# Side-chain recognition between a minibinder and a thioredoxin domain-containing protein

The target, a thioredoxin domain-containing protein: MREFEQLMSVESANEFIGHHRLAFLYISMTGCSVCHALQPQVQRLLTKYPDIQLATINAEEVPAVAGSFSVFTAPVLLLYVEGKEYIREARIVHLDLLDEKIRKIYDLVTGQSPEGE

The starting minibinder, 92 residues long: NMKEKIKKTIRSMMKTIKKFKRLQKKHRKELQEVEENEESEEDEERIEELKDIIAFQVKMEKMTIKLMRRAIKKLKEYGDDDNIDEYEGFLN

Here is the predicted structure of the unmutated complex.
Amino acid sequence: MREFEQLMSVESANEFIGHHRLAFLYISMTGCSVCHALQPQVQRLLTKYPDIQLATINAEEVPAVAGSFSVFTAPVLLLYVEGKEYIREARIVHLDLLDEKIRKIYDLVTGQSPEGE
Amino acid sequence: NMKEKIKKTIRSMMKTIKKFKRLQKKHRKELQEVEENEESEEDEERIEELKDIIAFQVKMEKMTIKLMRRAIKKLKEYGDDDNIDEYEGFLN
Repeated sequence: MREFEQLMSVESANEFIGHHRLAFLYISMTGCSVCHALQPQVQRLLTKYPDIQLATINAEEVPAVAGSFSVFTAPVLLLYVEGKEYIREARIVHLDLLDEKIRKIYDLVTGQSPEGE
Repeated sequence: NMKEKIKKTIRSMMKTIKKFKRLQKKHRKELQEVEENEESEEDEERIEELKDIIAFQVKMEKMTIKLMRRAIKKLKEYGDDDNIDEYEGFLN
């Protein structure tokens, strides 16, 4: 099971998003029980999508992330494709629906044939 | 230049603080309404959810204010600037 890269600044988060074709960013905070319980479930789900690069950033350690990524609750789950935001899920996350959204984007980006869908 | 980058950052922080204040007001109003009409276990769960959301927003607003104070202090190191009084007035 892949580990999330720990990002320590807004600058590194932007570099992460810009350098990876498929970038998943998990935004959390230290005192968030929901965040800590959900993160391993998201990590397991993302094992199905090996081309998605994984990172996390703690909004308590990097408060500037709130304004930079429009984060006004926790957790926030973001999927970027070539630097553009395509998925945003916040606070209460239904993993089956998230998986469905990720699969559609992943299949399109990684070259799955329309005929083979 | 560095001075303009700091000013841009301060203005972004002001927008963020304003957004957190507005959201806190909205969620406190919703919390009061749910508490006044509490009848079910679902209502109790919503009360806890709103409290958690408000707590997050209060904490992040306070941290953003601290960052803005640091940015204003850094701007002052570049000399006097007409905008400093505006920025400090925003923070009260």

The site on the target combined a largely nonpolar surface, including Met29, Pro63, Ala66 and the loop residue Phe72, with the charged side chains of Glu60 and Arg91. Helix 1 of the binder gathered Lys19, Phe20 and Leu23 around target Phe72. Helix 2 covered the rest of the site, with salt bridges from binder Asp52 to target Arg91 and from binder Lys59 to target Glu60.

All structures and binding effects described here were computed, and none was measured. Each trial introduced mutations into the parent sequence, meaning the best binder design up to that point.

## Trial 1: M63L

M63L was predicted to be strongly advantageous and was carried forward. In helix 2, the leucine rested against target Glu60 and Pro63, as the methionine had. New packing appeared elsewhere, between binder Glu49 and target Arg91 and between binder Met60 and target Met29. Leucine is less flexible than methionine, and its shape may have seated the helix better.

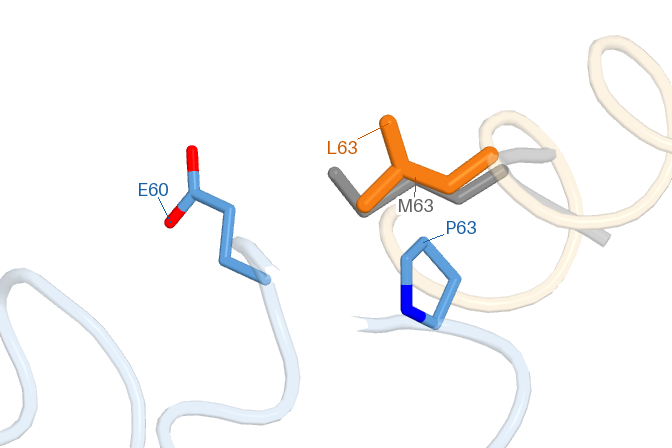
M63L beside target Glu60 and Pro63, with the old side chain in gray, the new one in orange and target residues in blue. Throughout, dashed lines are the polar contacts of just the one model drawn; some don't hold up in repeat predictions, and the text doesn't count them.

## Trial 2: F20L

With F20L, predicted affinity fell, and the parent sequence was kept. The phenylalanine in helix 1 had touched both Ala66 and Phe72 of the target, whereas leucine reached only Phe72. The larger ring probably spanned this patch better, and a new contact between binder Phe56 and target Ala59 did not compensate.

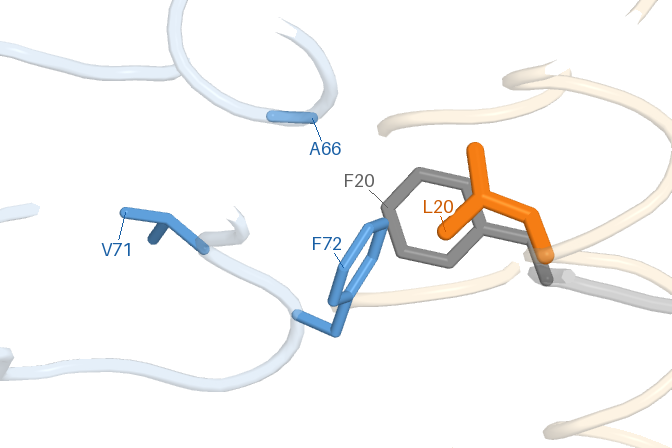
F20L with target Ala66, Val71 and Phe72.

## Trial 3: I53Y+L63Y

I53Y+L63Y was predicted to be severely damaging and was discarded. Binder Ile53 had lain against target Thr73 and Arg91, and binder Leu63 against target Glu60 and Pro63. The variant could not be placed reliably on the target. Bulky tyrosines may have crowded this face of helix 2, though neither could be blamed individually.

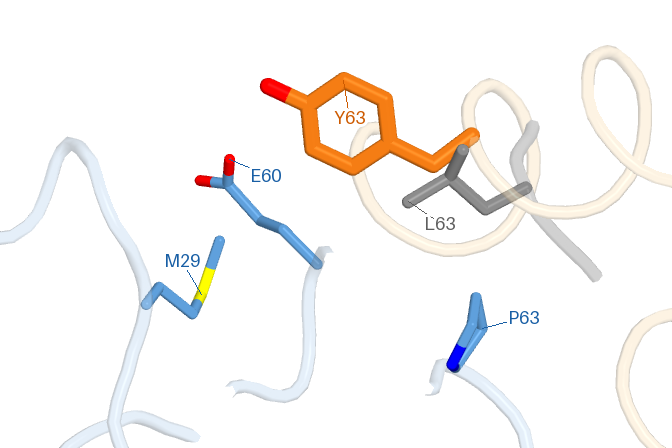
L63Y with target Met29, Glu60 and Pro63.

## Trial 4: I53L

The I53L variant was predicted to bind much worse and was set aside. Isoleucine had packed against target Thr73 and Arg91, but leucine only grazed target Phe72 and Thr73. Binder Glu49 also lost its salt bridge to target Arg91, and binder Gln57 its hydrogen bond to the backbone of target Phe72. Because leucine and isoleucine are isomers, the result suggested that shape mattered here: branching next to the backbone may have supported the neighboring polar contacts.

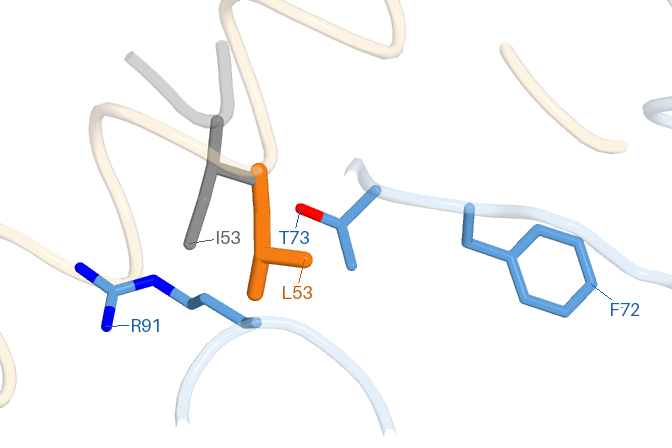
I53L with target Phe72, Thr73 and Arg91.

## Trial 5: L67F

L67F lowered predicted affinity sharply and was not retained. The leucine in helix 2 had rested on target Pro63, and with phenylalanine no dependable bound arrangement emerged. The ring may have fitted poorly beside the proline, but there were no reliable contacts to support that reading.

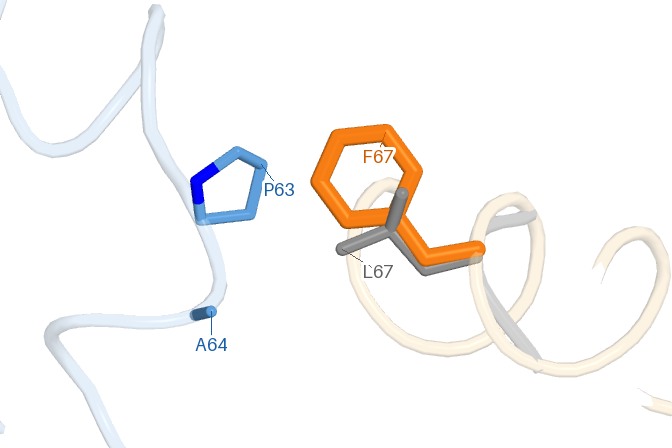
L67F laid onto the parent sequence's pose, with target Pro63 and Ala64.

## Trial 6: L23F+F56I+L67F

L23F+F56I+L67F was predicted to be damaging, so the parent sequence stood. Binder Phe23 kept the contact with target Phe72, while binder Phe67 gave up target Pro63 and only brushed Ala64. Binder Phe56 had touched target Met29 and the loop from Val71 to Ala74, but isoleucine reached Thr73 alone. Binder Met60 shifted from target Ala59 and Pro63 to Val71.

Loss of the broad ring at position 56 plausibly contributed. The contacts did not explain why this combination fared less badly than L67F alone.

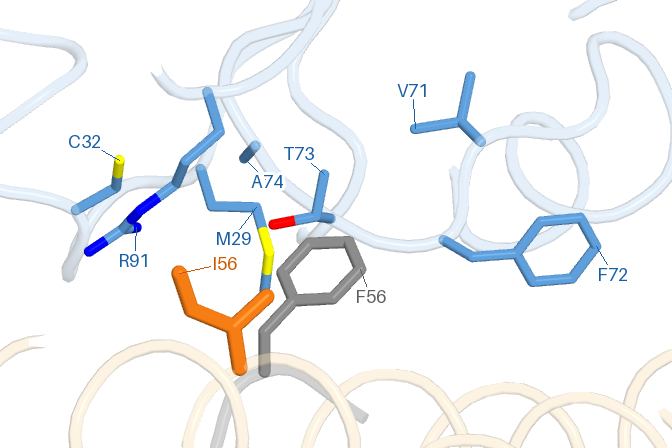
F56I with target Met29, Cys32, Val71 to Ala74 and Arg91.

## Trial 7: E49D+L67M

With E49D+L67M, predicted affinity rose, and both mutations entered the parent sequence. Binder Asp49 kept the salt bridge to target Arg91 without the packing that glutamate had added. Binder Met67 touched target Ala64 as well as Pro63. A shorter acid may form an ion pair at less cost in flexibility, and methionine may have spread further over the surface, but their contributions were not separated.

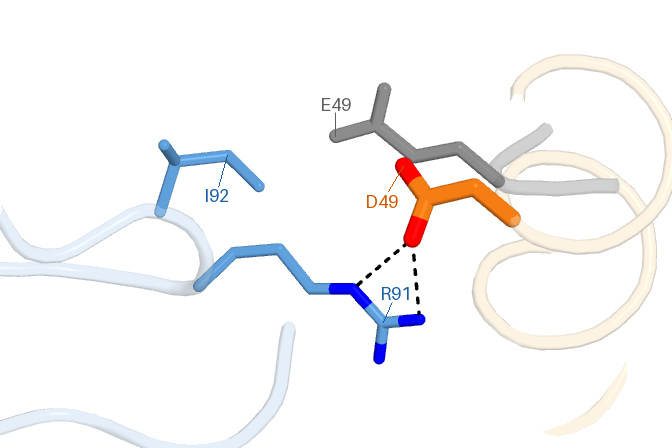
E49D with target Arg91 and Ile92.

## Trial 8: S12V+I53S+L63V

S12V+I53S+L63V was predicted to be highly damaging and was dropped. Position 12, in helix 1, had no lasting contact with the target before or after. Binder Ser53 scarcely reached target Thr73 and Arg91, where isoleucine had packed against the arginine. Binder Val63 kept target Pro63 but lost Glu60. The smaller side chains probably left helix 2 underpacked against the target.

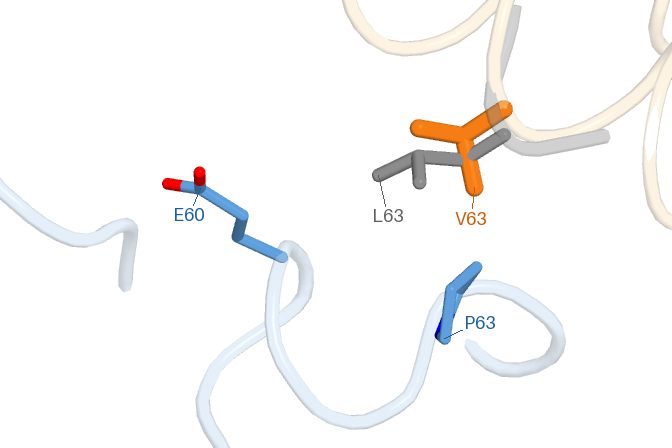
L63V with target Glu60 and Pro63.

## Trial 9: S12A+T16M

The S12A+T16M variant was predicted to bind worse and was not kept. Binder position 12 again made no steady contact. Binder Met16 packed against target Ala66, Gly67 and Phe72, which threonine had only skimmed. Contact therefore increased while predicted affinity fell, leaving the outcome unexplained.

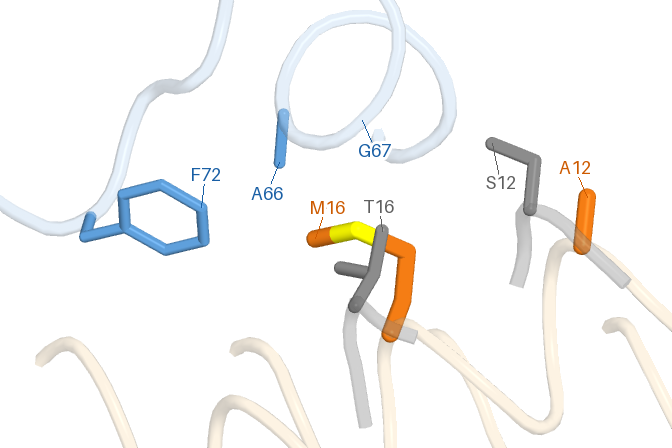
T16M and S12A with target Ala66, Gly67 and Phe72.

## Trial 10: F20I+D49E

F20I+D49E brought a steep fall in predicted affinity and was rejected. Binder Phe20 had spanned target Ala66 and Phe72, and binder Asp49 had paired with target Arg91. The variant had no trustworthy placement. Since Glu49 had formed that salt bridge earlier and F20L alone had been unfavorable, loss of the ring seemed the likelier main cause.

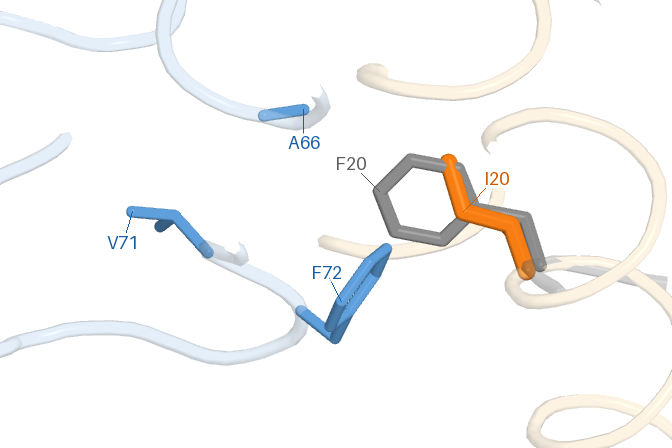
F20I laid onto the parent sequence's pose, with target Ala66, Val71 and Phe72.

## Trial 11: K19F+D49Y+Q57I

K19F+D49Y+Q57I was predicted to bind far worse, leaving the parent sequence unchanged. Binder Lys19 had leaned on target Phe72, binder Gln57 had hydrogen-bonded to that residue's backbone, and binder Asp49 had paired with target Arg91. The variant's position on the target was uncertain. Tyrosine lacks aspartate's charge and an isoleucine side chain cannot form hydrogen bonds, so lost polar anchoring was a plausible cause.

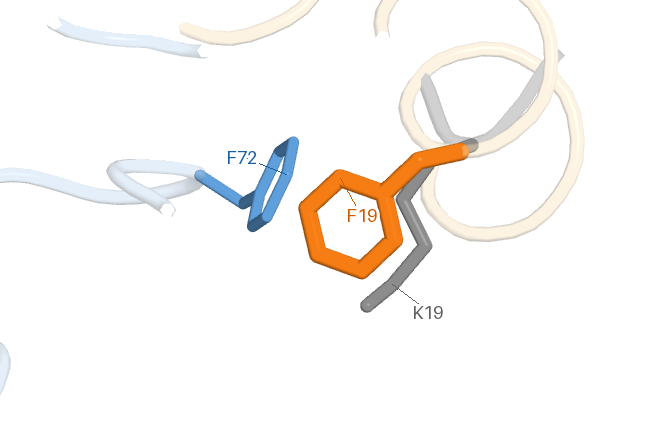
K19F laid onto the parent sequence's pose, with target Phe72.

## Trial 12: D49E+Q57N+D82E

For D49E+Q57N+D82E, predicted affinity fell greatly, and none of the mutations was kept. Although each was chemically conservative, no reliable complex emerged. Binder Asp82 lay in a loop without steady target contact, and Glu49 had been accommodated before. Suspicion thus fell on binder Asn57, which was one methylene shorter than glutamine and perhaps unable to reach the backbone of target Phe72, although it was not tested alone.

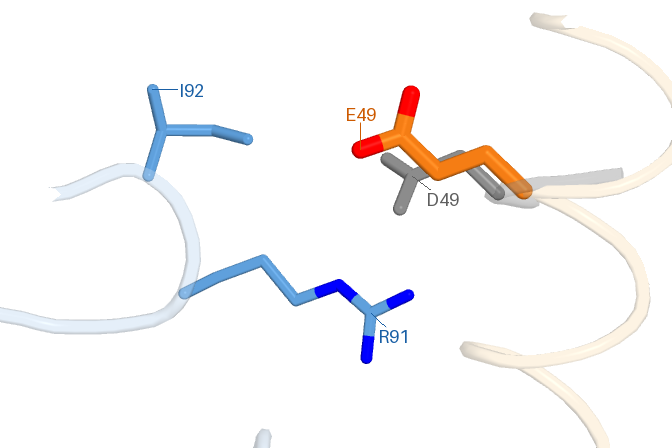
D49E laid onto the parent sequence's pose, with target Arg91 and Ile92.

## Trial 13: K59Q+M60I

K59Q+M60I was predicted to be very damaging and was discarded. Binder Gln59 still touched target Met29 but lost lysine's packing and salt bridge with target Glu60. Binder Ile60 kept target Ala59 and Pro63 while exchanging Met29 for Ala66. The missing charge pair may have been costly, as may the altered packing. New contacts from binder Ile53 to target Thr73 and from binder Phe56 to target Val71 did not make up the loss.

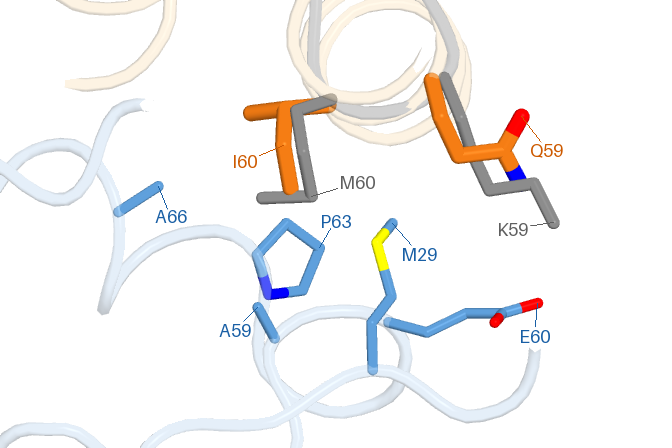
M60I and K59Q with target Met29, Ala59, Glu60, Pro63 and Ala66.

## Trial 14: M13H+M67L+D80P

M13H+M67L+D80P was predicted to bind better and became the parent sequence. The restored binder Leu67 touched target Pro63 and Ala64, as methionine had. Binder positions 13, in helix 1, and 80, in a loop, made no steady target contact in either form. The contacts at these positions did not explain the gain, though an indirect effect, such as proline stiffening the loop, was possible.

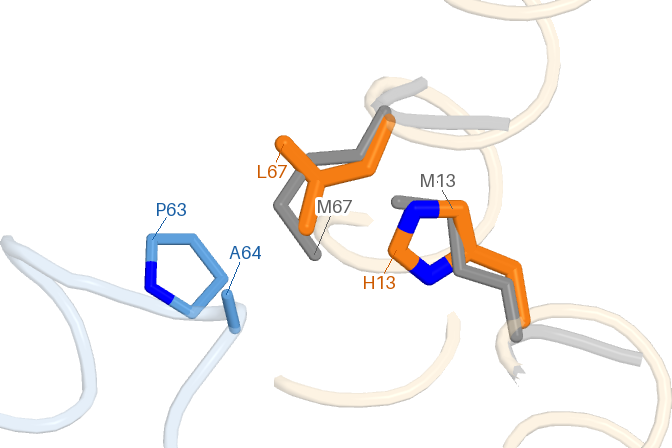
M67L and M13H with target Pro63 and Ala64.

## Trial 15: D49L+F56I

After D49L+F56I, predicted affinity fell steeply, and the parent sequence was retained. Binder Leu49 packed against target Arg91 and Ile92 but could not replace the salt bridge. Binder Ile56 held only target Thr73, losing Met29, Phe72 and Ala74. As in trial 6, binder Met60 moved from target Ala59 and Pro63 to Val71. The recurrence suggested that the ring at position 56 also helped to position this neighbor, one helical turn away.

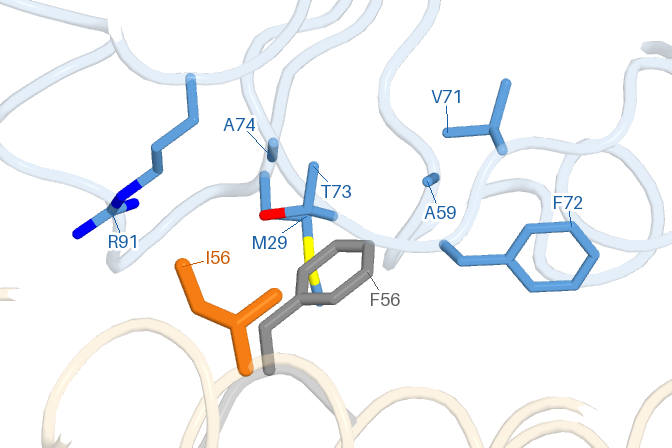
F56I with target Met29, Ala59, Val71 to Ala74 and Arg91.

## Trial 16: L23G+D52I+L67I

L23G+D52I+L67I was predicted to be severely damaging and was not adopted. Binder Leu23 had touched target Phe72, binder Asp52 had paired with target Arg91, and binder Leu67 had covered target Pro63 and Ala64. No convincing binding mode was found for the variant. Glycine removes a side chain and tends to destabilize helices, which may have compounded the loss of charge at position 52.

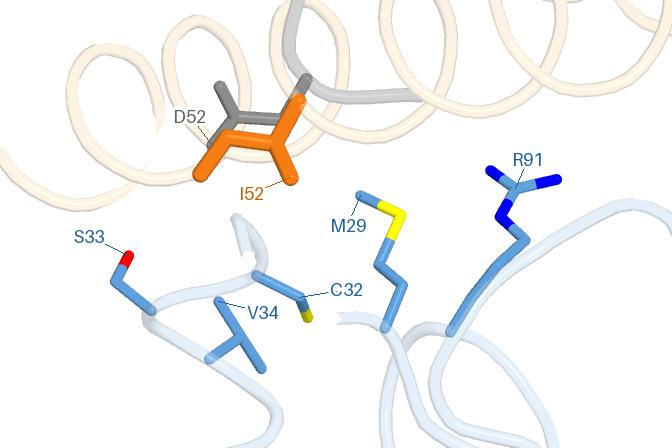
D52I with target Met29, Cys32, Ser33, Val34 and Arg91.

## Trial 17: L23F+D52I+L67E

The L23F+D52I+L67E variant was predicted to bind much worse and was set aside. Binder Phe23 still met target Phe72, while binder Ile52 replaced the salt bridge to target Arg91 with simple packing. Binder Glu67 kept target Pro63 but lost Ala64, and binder Thr16 lost its packing against target Ala66. Removing a paired charge and placing a new one on a nonpolar patch could both have contributed.

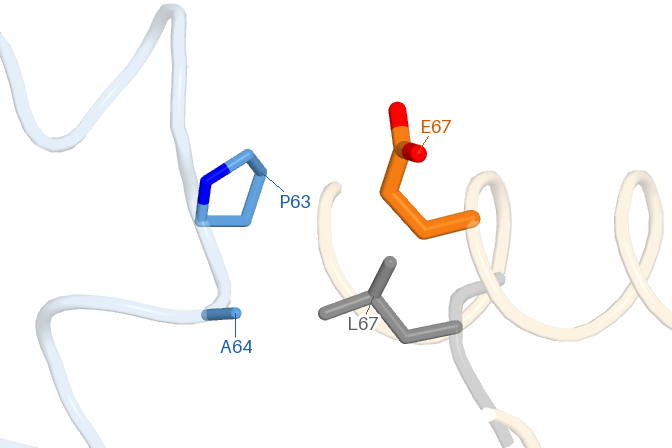
L67E with target Pro63 and Ala64.

## The final design and the target's preferences

The best design overall came from trial 14: NMKEKIKKTIRSHMKTIKKFKRLQKKHRKELQEVEENEESEEDEERIEDLKDIIAFQVKMEKLTIKLMRRAIKKLKEYGPDDNIDEYEGFLN

It differed from the start by M13H+E49D+L63 substitution M63L and D80P, and was predicted to bind far better, with a confidently modelled interface.

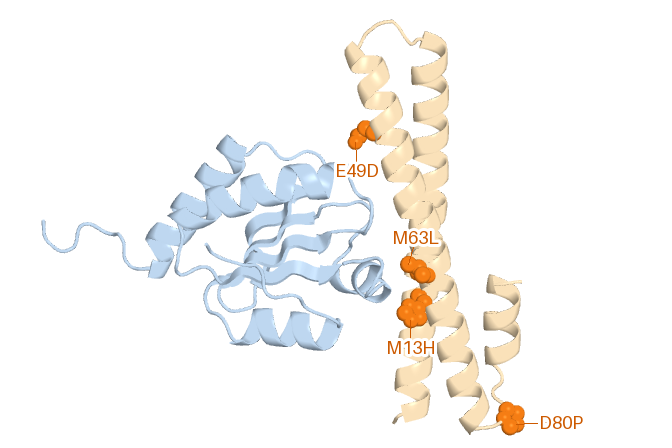
The whole final complex, with the target in pale blue, the binder in pale orange and side chains that differ from the start as orange spheres.

The predictions favored a closely fitted nonpolar face on binder helix 2: isoleucine at 53 against target Arg91, an aromatic ring at 56 across target Met29 and the Phe72 loop, and methionine at 60 and leucine at 63 around target Pro63. M63L was the only gain traced to a single mutation. Binder position 67 accommodated leucine or methionine. On helix 1, the predictions favored phenylalanine at 20, joined by Lys19 and Leu23 around target Phe72, with Thr16 beside target Ala66 and Gly67.

The favored designs also kept acids at binder positions 49 and 52 for target Arg91, lysine at 59 for target Glu60, and glutamine at 57 for the backbone of target Phe72. The evidence for these polar preferences came from combined mutations and was less direct.

The predictions argued against replacing the binder's rings at 20 and 56 with aliphatic side chains, altering the branching at 53, using much smaller or bulkier residues at 53 and 63, placing a ring or a charge at 67, and trading salt bridges for nonpolar contact. Neither chemical similarity nor added contact ensured that predicted affinity would hold.